The target is a transporter substrate-binding domain-containing protein from Alphaproteobacteria, or possibly one domain of it.

Target sequence: MRNLFSLAIVIALMSVPATKASERLKLATLDWPPYVMSDGSGPNTDTVREVFARAGVDVEIEVFPWNRAIRLAAEDPQWIGVYPEYYSEDIDAEKKGRRCLFSRSFGTSPVGFLKRKDSRFSWSAHHDLSRYVIGVVRGYVNEDLLDQMILTGEVTAELAENDFENILKVAARRSDAIVIDKHVYQYLTENLELIAKVADQLEFDEKLLVEHGLHVCFENTEAGRSARDLFDRSLSEMLSGNGRTSPASEKSDASSDG

Starting minibinder sequence: SFTEEDFDRLLDASEALAEKGDKGPLREFIDDALNEDSPRDLADKIQALHAVFGDEFWEELDDEDREKIKEAFDEAEKSGVEFLDPALYAKLRQ

A model of the two together, with the target as the first chain:
């Protein structure tokens, strides 16, 4: 009867180490060079891994065709999200959409129109785009007003399955211009012979459509919200410590001093 | 040599697959590519199929087809042709 205290103390000291739950999150992505390479490496992957690693979380990355990647992130609980995604109210589960809990921006993407050099394509405002067939990749967010005009039929879209096909379509005169990231086009021109063959016929329009932020799109679940909130706290700490600034995210950080 | 008509057939095959799940035009283009007498012309068409269809192209091939493609690329490289796509080389080695 008098020895119960000694055993209780020893037992309590043997419950240990709360080392690392292997919180290994799975993220889907696409082959989108130079941002994400065909093997899943690249600067966007490096940034996403670093943000989660600061929070003690390992991530597993896998490359898929974009429409499969977004479906996995939306419908399969094994996948916590997809990256990189452009912001849109229409997919934002906290606004008009259902699919996506958006992270803060972790990068940027200059998006504009690629056209044939002999094209009369010219625009200064969105309503000018109604005169043209615009090539877009299936499942991409482009830009909210343009996407709305495509949805309503004010702008005629030519669908492509990826950026390679979109470029080939404008070269083959199936569209008047295509929506594409400027660095993606440059990479494909420099690294793929089929694109290099048509690049002499093509030029990037001087007027950008939009300068996008790049986001992780977390699945619309309790787990996805927790992962998004963790990612955002960690990213905010990195940006404050490193002086790295996304224009889209800086606004939130400044408001708390009042 | 890759012609404007070849681009149109390739893009039509992509549209048939995407809109209808119809692999017929893709398989016709693959069959024509594999019947090219010139290793260079075969290799050019394989690059196009790879760039447009990715894994869906490679999944349509059996081992004999893949070996024929590898031989054509080896032969074209002996004649001094250079291929720029690293992902294509990775597929050829699988």

All structures and outcomes here come from computation, and none has been checked by experiment.

Problem: Does the Q47E, V52H variant hold on to the target more tightly than the reference (the best design so far, here the starting one)?

Solution: Seemingly not; its predicted grip loosens sharply. In the reference's helix 3, Gln47 grazes target Glu193, and Val52 grazes target Asn162, Glu165 and Leu168. The variant cannot be placed reliably. Charge repulsion at 47 or crowding at 52 could be responsible, but this trial cannot separate them.

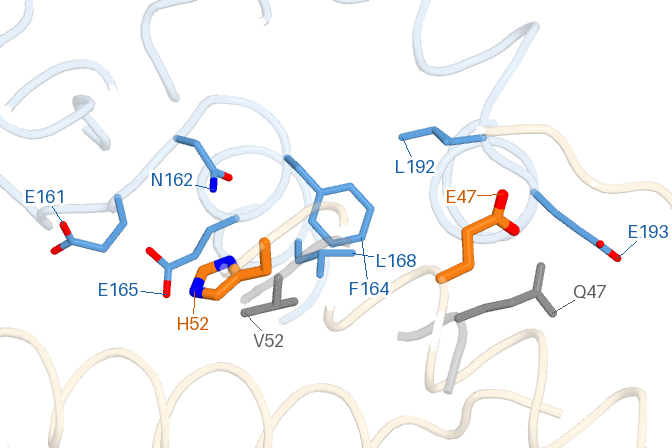
V52H and Q47E near target Asn162, Phe164, Glu165 and Glu193, with old side chains gray, new ones orange and target residues blue. Dashes in these pictures mark polar contacts in a single prediction; only those that persist from model to model count as bonds in the text.

Problem: Relative to the reference, is the D12E, Q47Y variant a tighter or a looser binder?

Solution: Looser, by prediction. Asp12, in the binder's helix 1, forms a salt bridge with target Arg174, whereas the longer Glu12 keeps no stable contact despite its identical charge. Tyr47 rests against target Phe164, and the binder sits differently. Either change could account for the decline.

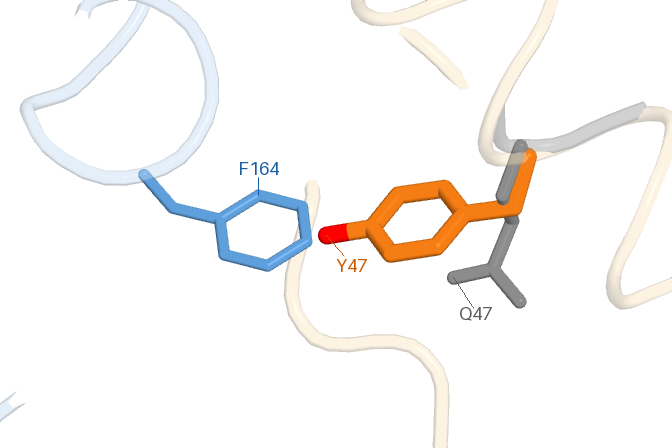
Q47Y beside target Phe164, with the old binder overlaid on the new pose.

Problem: Can you tell whether the S14L variant binds more tightly or more loosely than the reference?

Solution: Far more loosely, the prediction says. Ser14 in helix 1 hydrogen-bonds to target Glu165, and with leucine no dependable pose emerges. Removing the hydroxyl and putting a larger, greasy group beside a carboxylate probably both hurt.

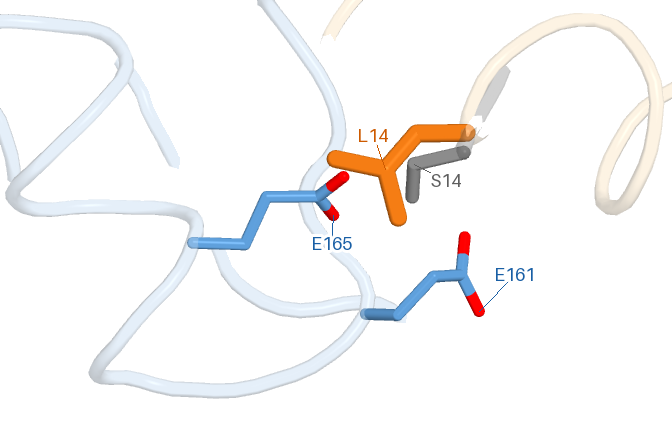
S14L near target Glu161 and Glu165, with the variant overlaid on the earlier pose.

Problem: Should A51L with L84E be considered a gain-of-binding variant?

Solution: Yes, it gains predicted binding and becomes the reference. Ala51 in helix 3 packs against target Phe164; Leu51 keeps that contact, reaches target Leu192 and makes a backbone hydrogen bond with target Asn162. In a binder loop, Leu84 only skims target residues 191 to 193, while Glu84 lies against Leu192 and Glu193 and hydrogen-bonds to the latter's backbone. These additions seem to outweigh the closeness of two negative charges, though neither change can be credited alone.

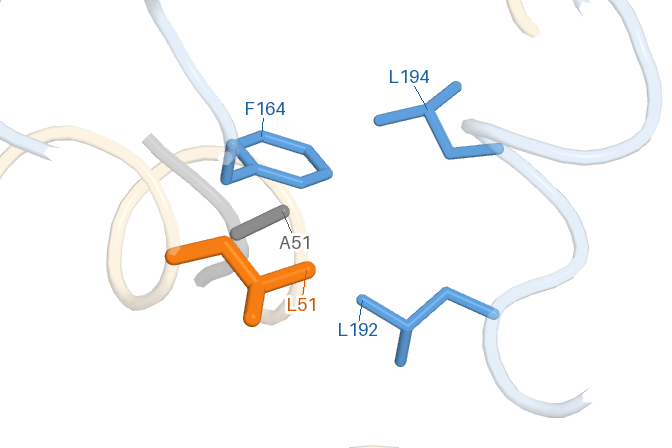
A51L with target Phe164, Leu192 and Leu194.

Problem: If we introduce L51M and V52R, should we expect the binder to improve?

Solution: No, expect a steep decline. In the reference, Leu51 and Val52 both lean on target Phe164 and make backbone hydrogen bonds with target Asn162. The variant finds no convincing placement. A long, charged arginine may fit this aromatic patch poorly, but methionine's part is unresolved.

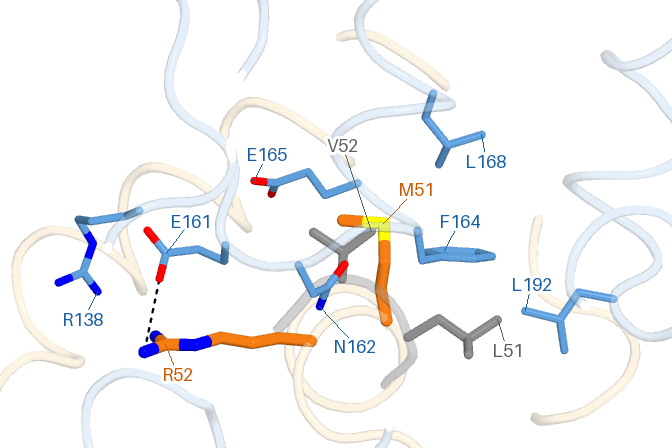
L51M and V52R among target Asn162, Phe164, Glu165 and Leu192.

Problem: Does the F7V variant hold on to the target more tightly?

Solution: Seemingly yes; predicted binding improves, and Val7 is carried forward. Phe7 in helix 1 packs against target Leu168, Leu194 and Val198, whereas valine just brushes Leu168 and Ala172. The contacts do not explain the gain, though a smaller side chain might let the helix settle more comfortably.

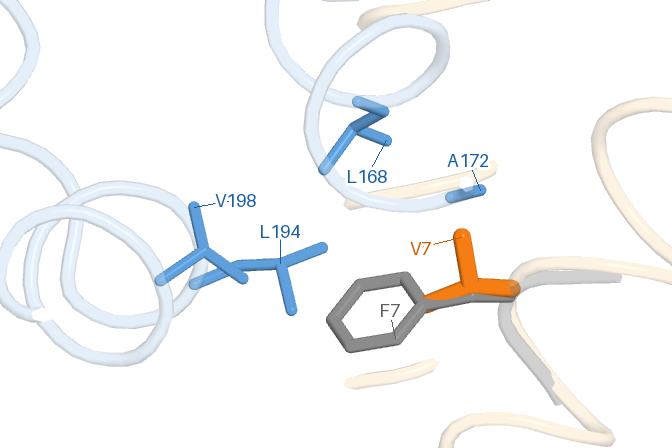
F7V facing target Leu168, Ala172, Leu194 and Val198.

Problem: Relative to the reference, is the V7L, D12Q variant a tighter or a looser binder?

Solution: It is predicted to be looser. Leu7 presses more fully on target Leu168 and Ala172, but neutral Gln12 trades a salt bridge with target Arg174 for a glancing touch. Binder Asp8 also loses its backbone hydrogen bond with that arginine. Weaker anchoring there is a plausible cause, although added bulk at 7 may contribute.

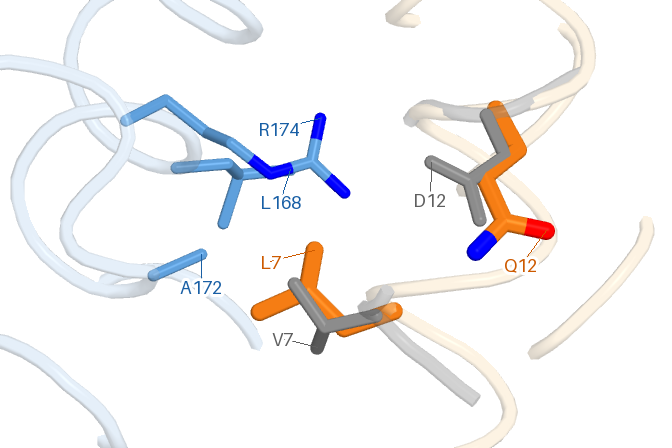
V7L and D12Q with target Leu168, Ala172 and Arg174.

Problem: Can you tell whether the L11F variant binds more tightly or more loosely than the reference?

Solution: Much more loosely, as modelled. Leu11 in helix 1 nestles among target Glu165, Leu168, Lys169 and Arg174. Phenylalanine keeps these neighbors and adds Ala172, yet binder Asp8 loses its backbone hydrogen bond with Arg174. The ring may be too large for the space, disturbing the polar contacts beside it.

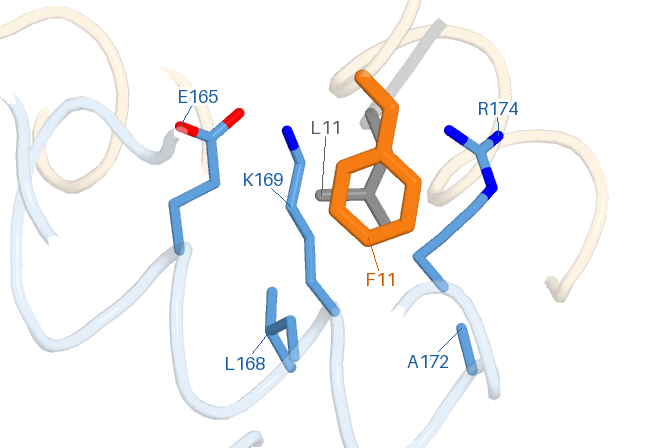
L11F among target Glu165, Leu168, Lys169, Ala172 and Arg174.

Problem: Should L11F with D44L be considered a gain-of-binding variant?

Solution: No, it loses a great deal of predicted binding. Phe11 touches the same residues as before. In helix 3, Leu44 meets target Glu193 where aspartate had no lasting partner, and binder Glu84 gains contact with target Asn191. However, binder Glu15 loses its salt bridges to target Lys169 and Arg174, while also moving away from the like-charged Glu158. Since L11F alone does so poorly, D44L evidently fails to rescue it.

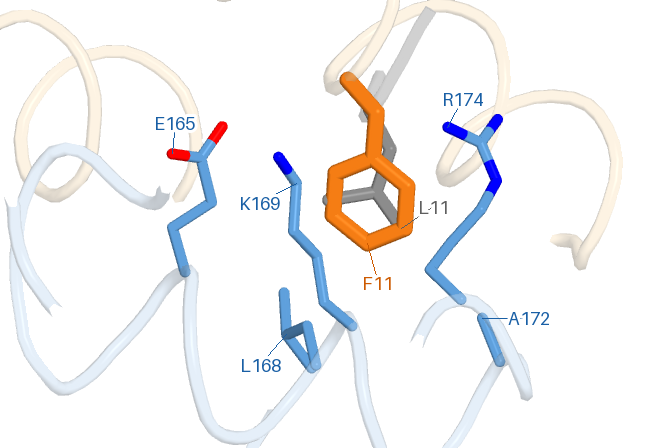
L11F in the double variant, with target Glu165, Leu168, Lys169, Ala172 and Arg174.

Problem: If we introduce F2R, should we expect the binder to improve?

Solution: No, expect a decline. Phe2, in the loop at the binder's N-terminus, lies against target Leu194. Arginine holds no consistent contact and the pose shifts, suggesting that a nonpolar side chain here helps position the binder.

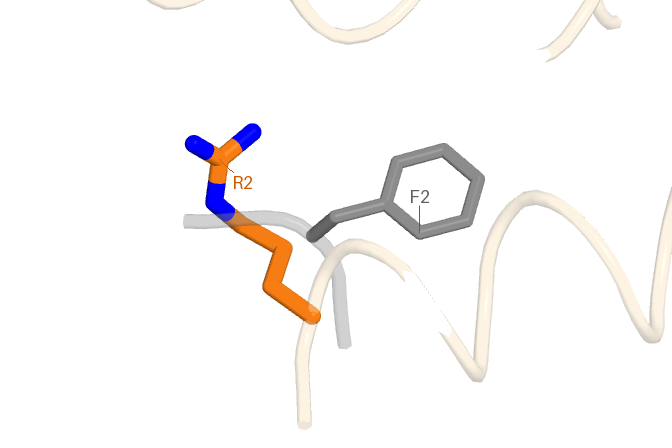
F2R with the old binder overlaid on the new pose and no target residue near enough to draw.

Problem: Does the F2W, L11R variant hold on to the target more tightly?

Solution: Seemingly not; its predicted grip is far weaker. The reference packs Phe2 against target Leu194 and Leu11 against the target helix bearing Leu168, but the variant's position is uncertain. Arg11 would bring bulk and positive charge close to target Lys169 and Arg174, a likely problem. Tryptophan's own effect is unknown.

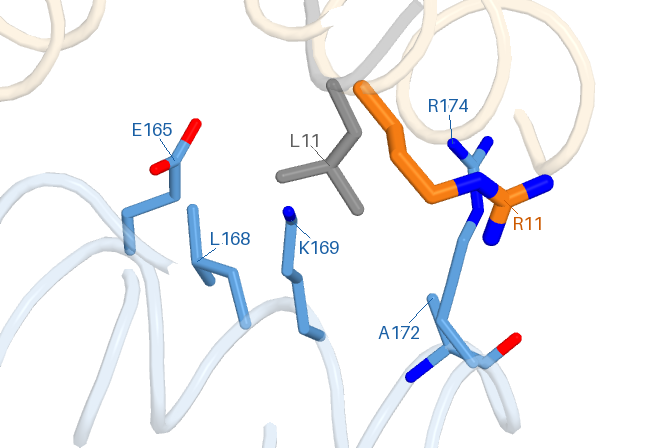
L11R near target Glu165, Leu168, Lys169 and Arg174, with the variant overlaid on the earlier pose.

Problem: Relative to the reference, is the L11H, V52D variant a tighter or a looser binder?

Solution: Far looser, by prediction, with no trustworthy pose. Histidine puts a polar ring in place of the well-packed Leu11, and aspartate puts a charge where Val52 meets target Phe164. Both plausibly spoil nonpolar packing, so neither can take the blame alone.

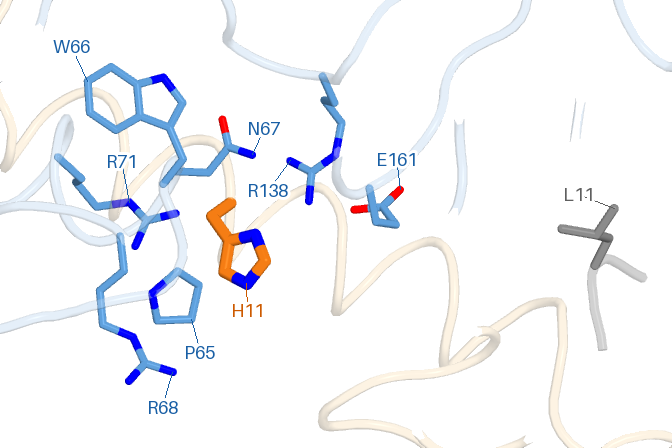
L11H with the variant overlaid on the earlier pose, showing target residues including Pro65, Trp66, Arg68, Arg138 and Glu161.

Problem: Can you tell whether the A48V variant binds more tightly or more loosely than the reference?

Solution: More tightly, as modelled, so it becomes the reference. Ala48 in helix 3 hardly reaches target Phe164 and Leu194, while valine packs against both. Its two extra methyl groups appear to fill a hydrophobic gap, enough to offset a lost salt bridge between binder Arg40 and target Glu193.

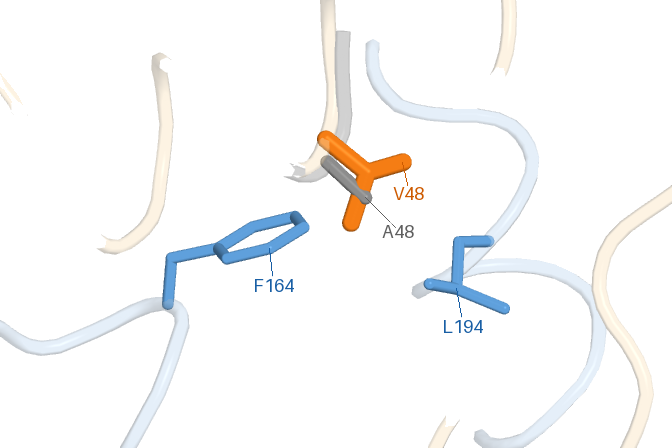
A48V with target Phe164 and Leu194.

Problem: Should D55I be considered a gain-of-binding variant?

Solution: No, it loses predicted binding. Asp55 in helix 4 forms a salt bridge with target Arg68, and isoleucine finds no lasting partner. Binder Glu84 also stops packing against target Glu193. A new hydrogen bond between binder Asp85 and target Ser38 apparently cannot make up for these losses.

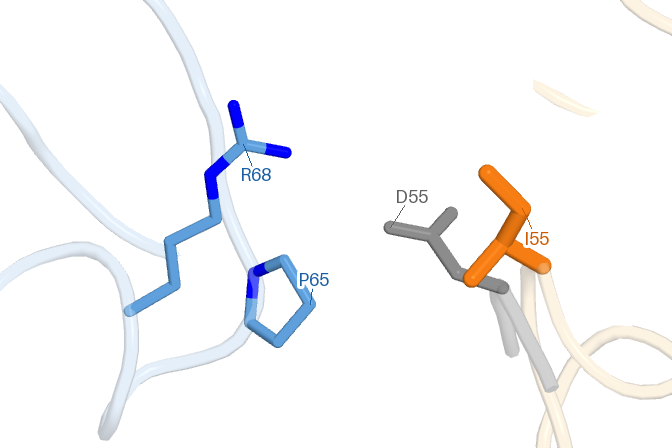
D55I beside target Pro65 and Arg68.

Problem: If we introduce E19D, should we expect the binder to improve?

Solution: No, expect no meaningful change, and the reference keeps Glu19. Neither acid makes a persistent target contact from this spot in helix 1, so shortening the side chain probably matters little.

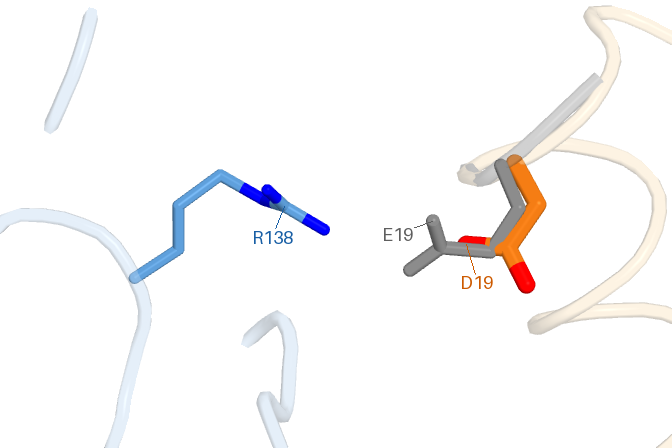
E19D with target Arg138.

Problem: Does the L10I variant hold on to the target more tightly?

Solution: Seemingly not; its predicted grip loosens. Leu10 in helix 1 lightly touches target Leu168, and isoleucine loses that touch. So faint a contact is an incomplete explanation; isoleucine's branching next to the backbone may also suit the helix less well.

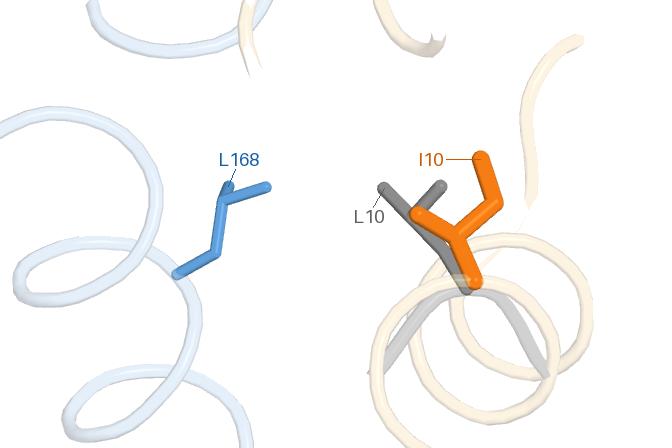
L10I near target Leu168.

Problem: Relative to the reference, is the F2M variant a tighter or a looser binder?

Solution: Neither; predicted affinity roughly matches the reference, which keeps Phe2. Methionine packs against target Leu194 as phenylalanine does, and binder Val7 now joins it there. Taken with F2R, this suggests that position 2 needs nonpolar character but not necessarily a ring.

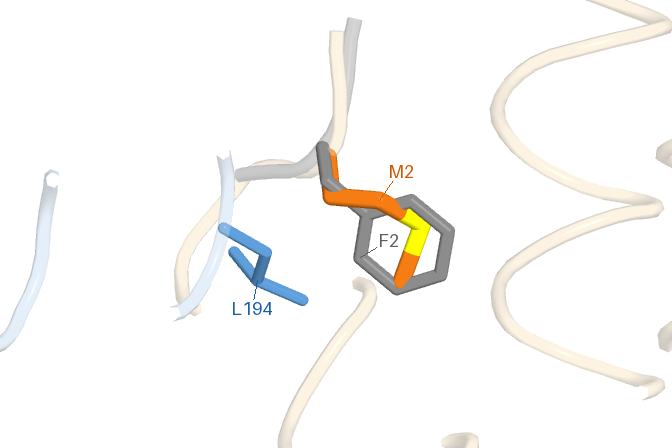
F2M beside target Leu194.

The best design overall carries F7V, A48V, A51L and L84E. It has a confidently modelled interface and is predicted to bind far better than the starting design.

Final sequence: SFTEEDVDRLLDASEALAEKGDKGPLREFIDDALNEDSPRDLADKIQVLHLVFGDEFWEELDDEDREKIKEAFDEAEKSGVEFEDPALYAKLRQ

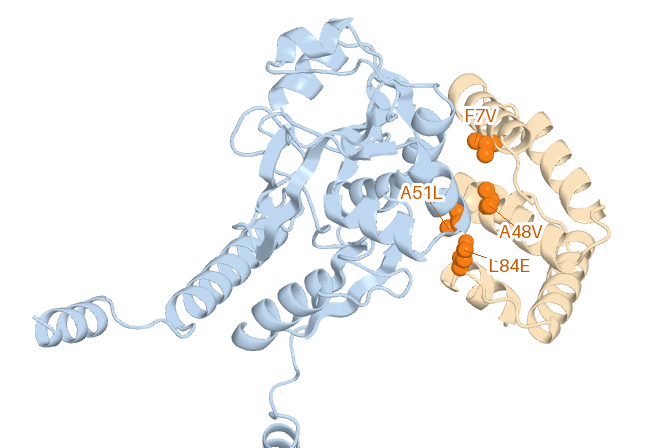
The final complex, with the target pale blue, the binder pale orange and side chains that differ from the start as orange spheres.

Against this target, the predictions favor well-fitted nonpolar side chains on the surface formed by its Phe164, Leu168, Leu192 and Leu194. In the binder, that means Val48, Leu51 and Val52 around Phe164, leucine at 10 and 11, valine over phenylalanine at 7, and phenylalanine or methionine at 2.

They also favor keeping the binder's polar contacts: Asp8, Asp12 and Glu15 with target Arg174, Glu15 with target Lys169, Ser14 with target Glu165, and Asp55 with target Arg68. Binder Glu84 adds a hydrogen bond to the backbone of target Glu193, though its benefit appears only together with Leu51.

The clearest things to avoid are a bulky ring at binder position 11, arginine at 2, isoleucine at 10, and hydrophobic replacements for Ser14 or Asp55. Replacing Asp12, or putting polar or charged residues at 11 or 52, also looks unfavorable, but that evidence comes only from paired changes.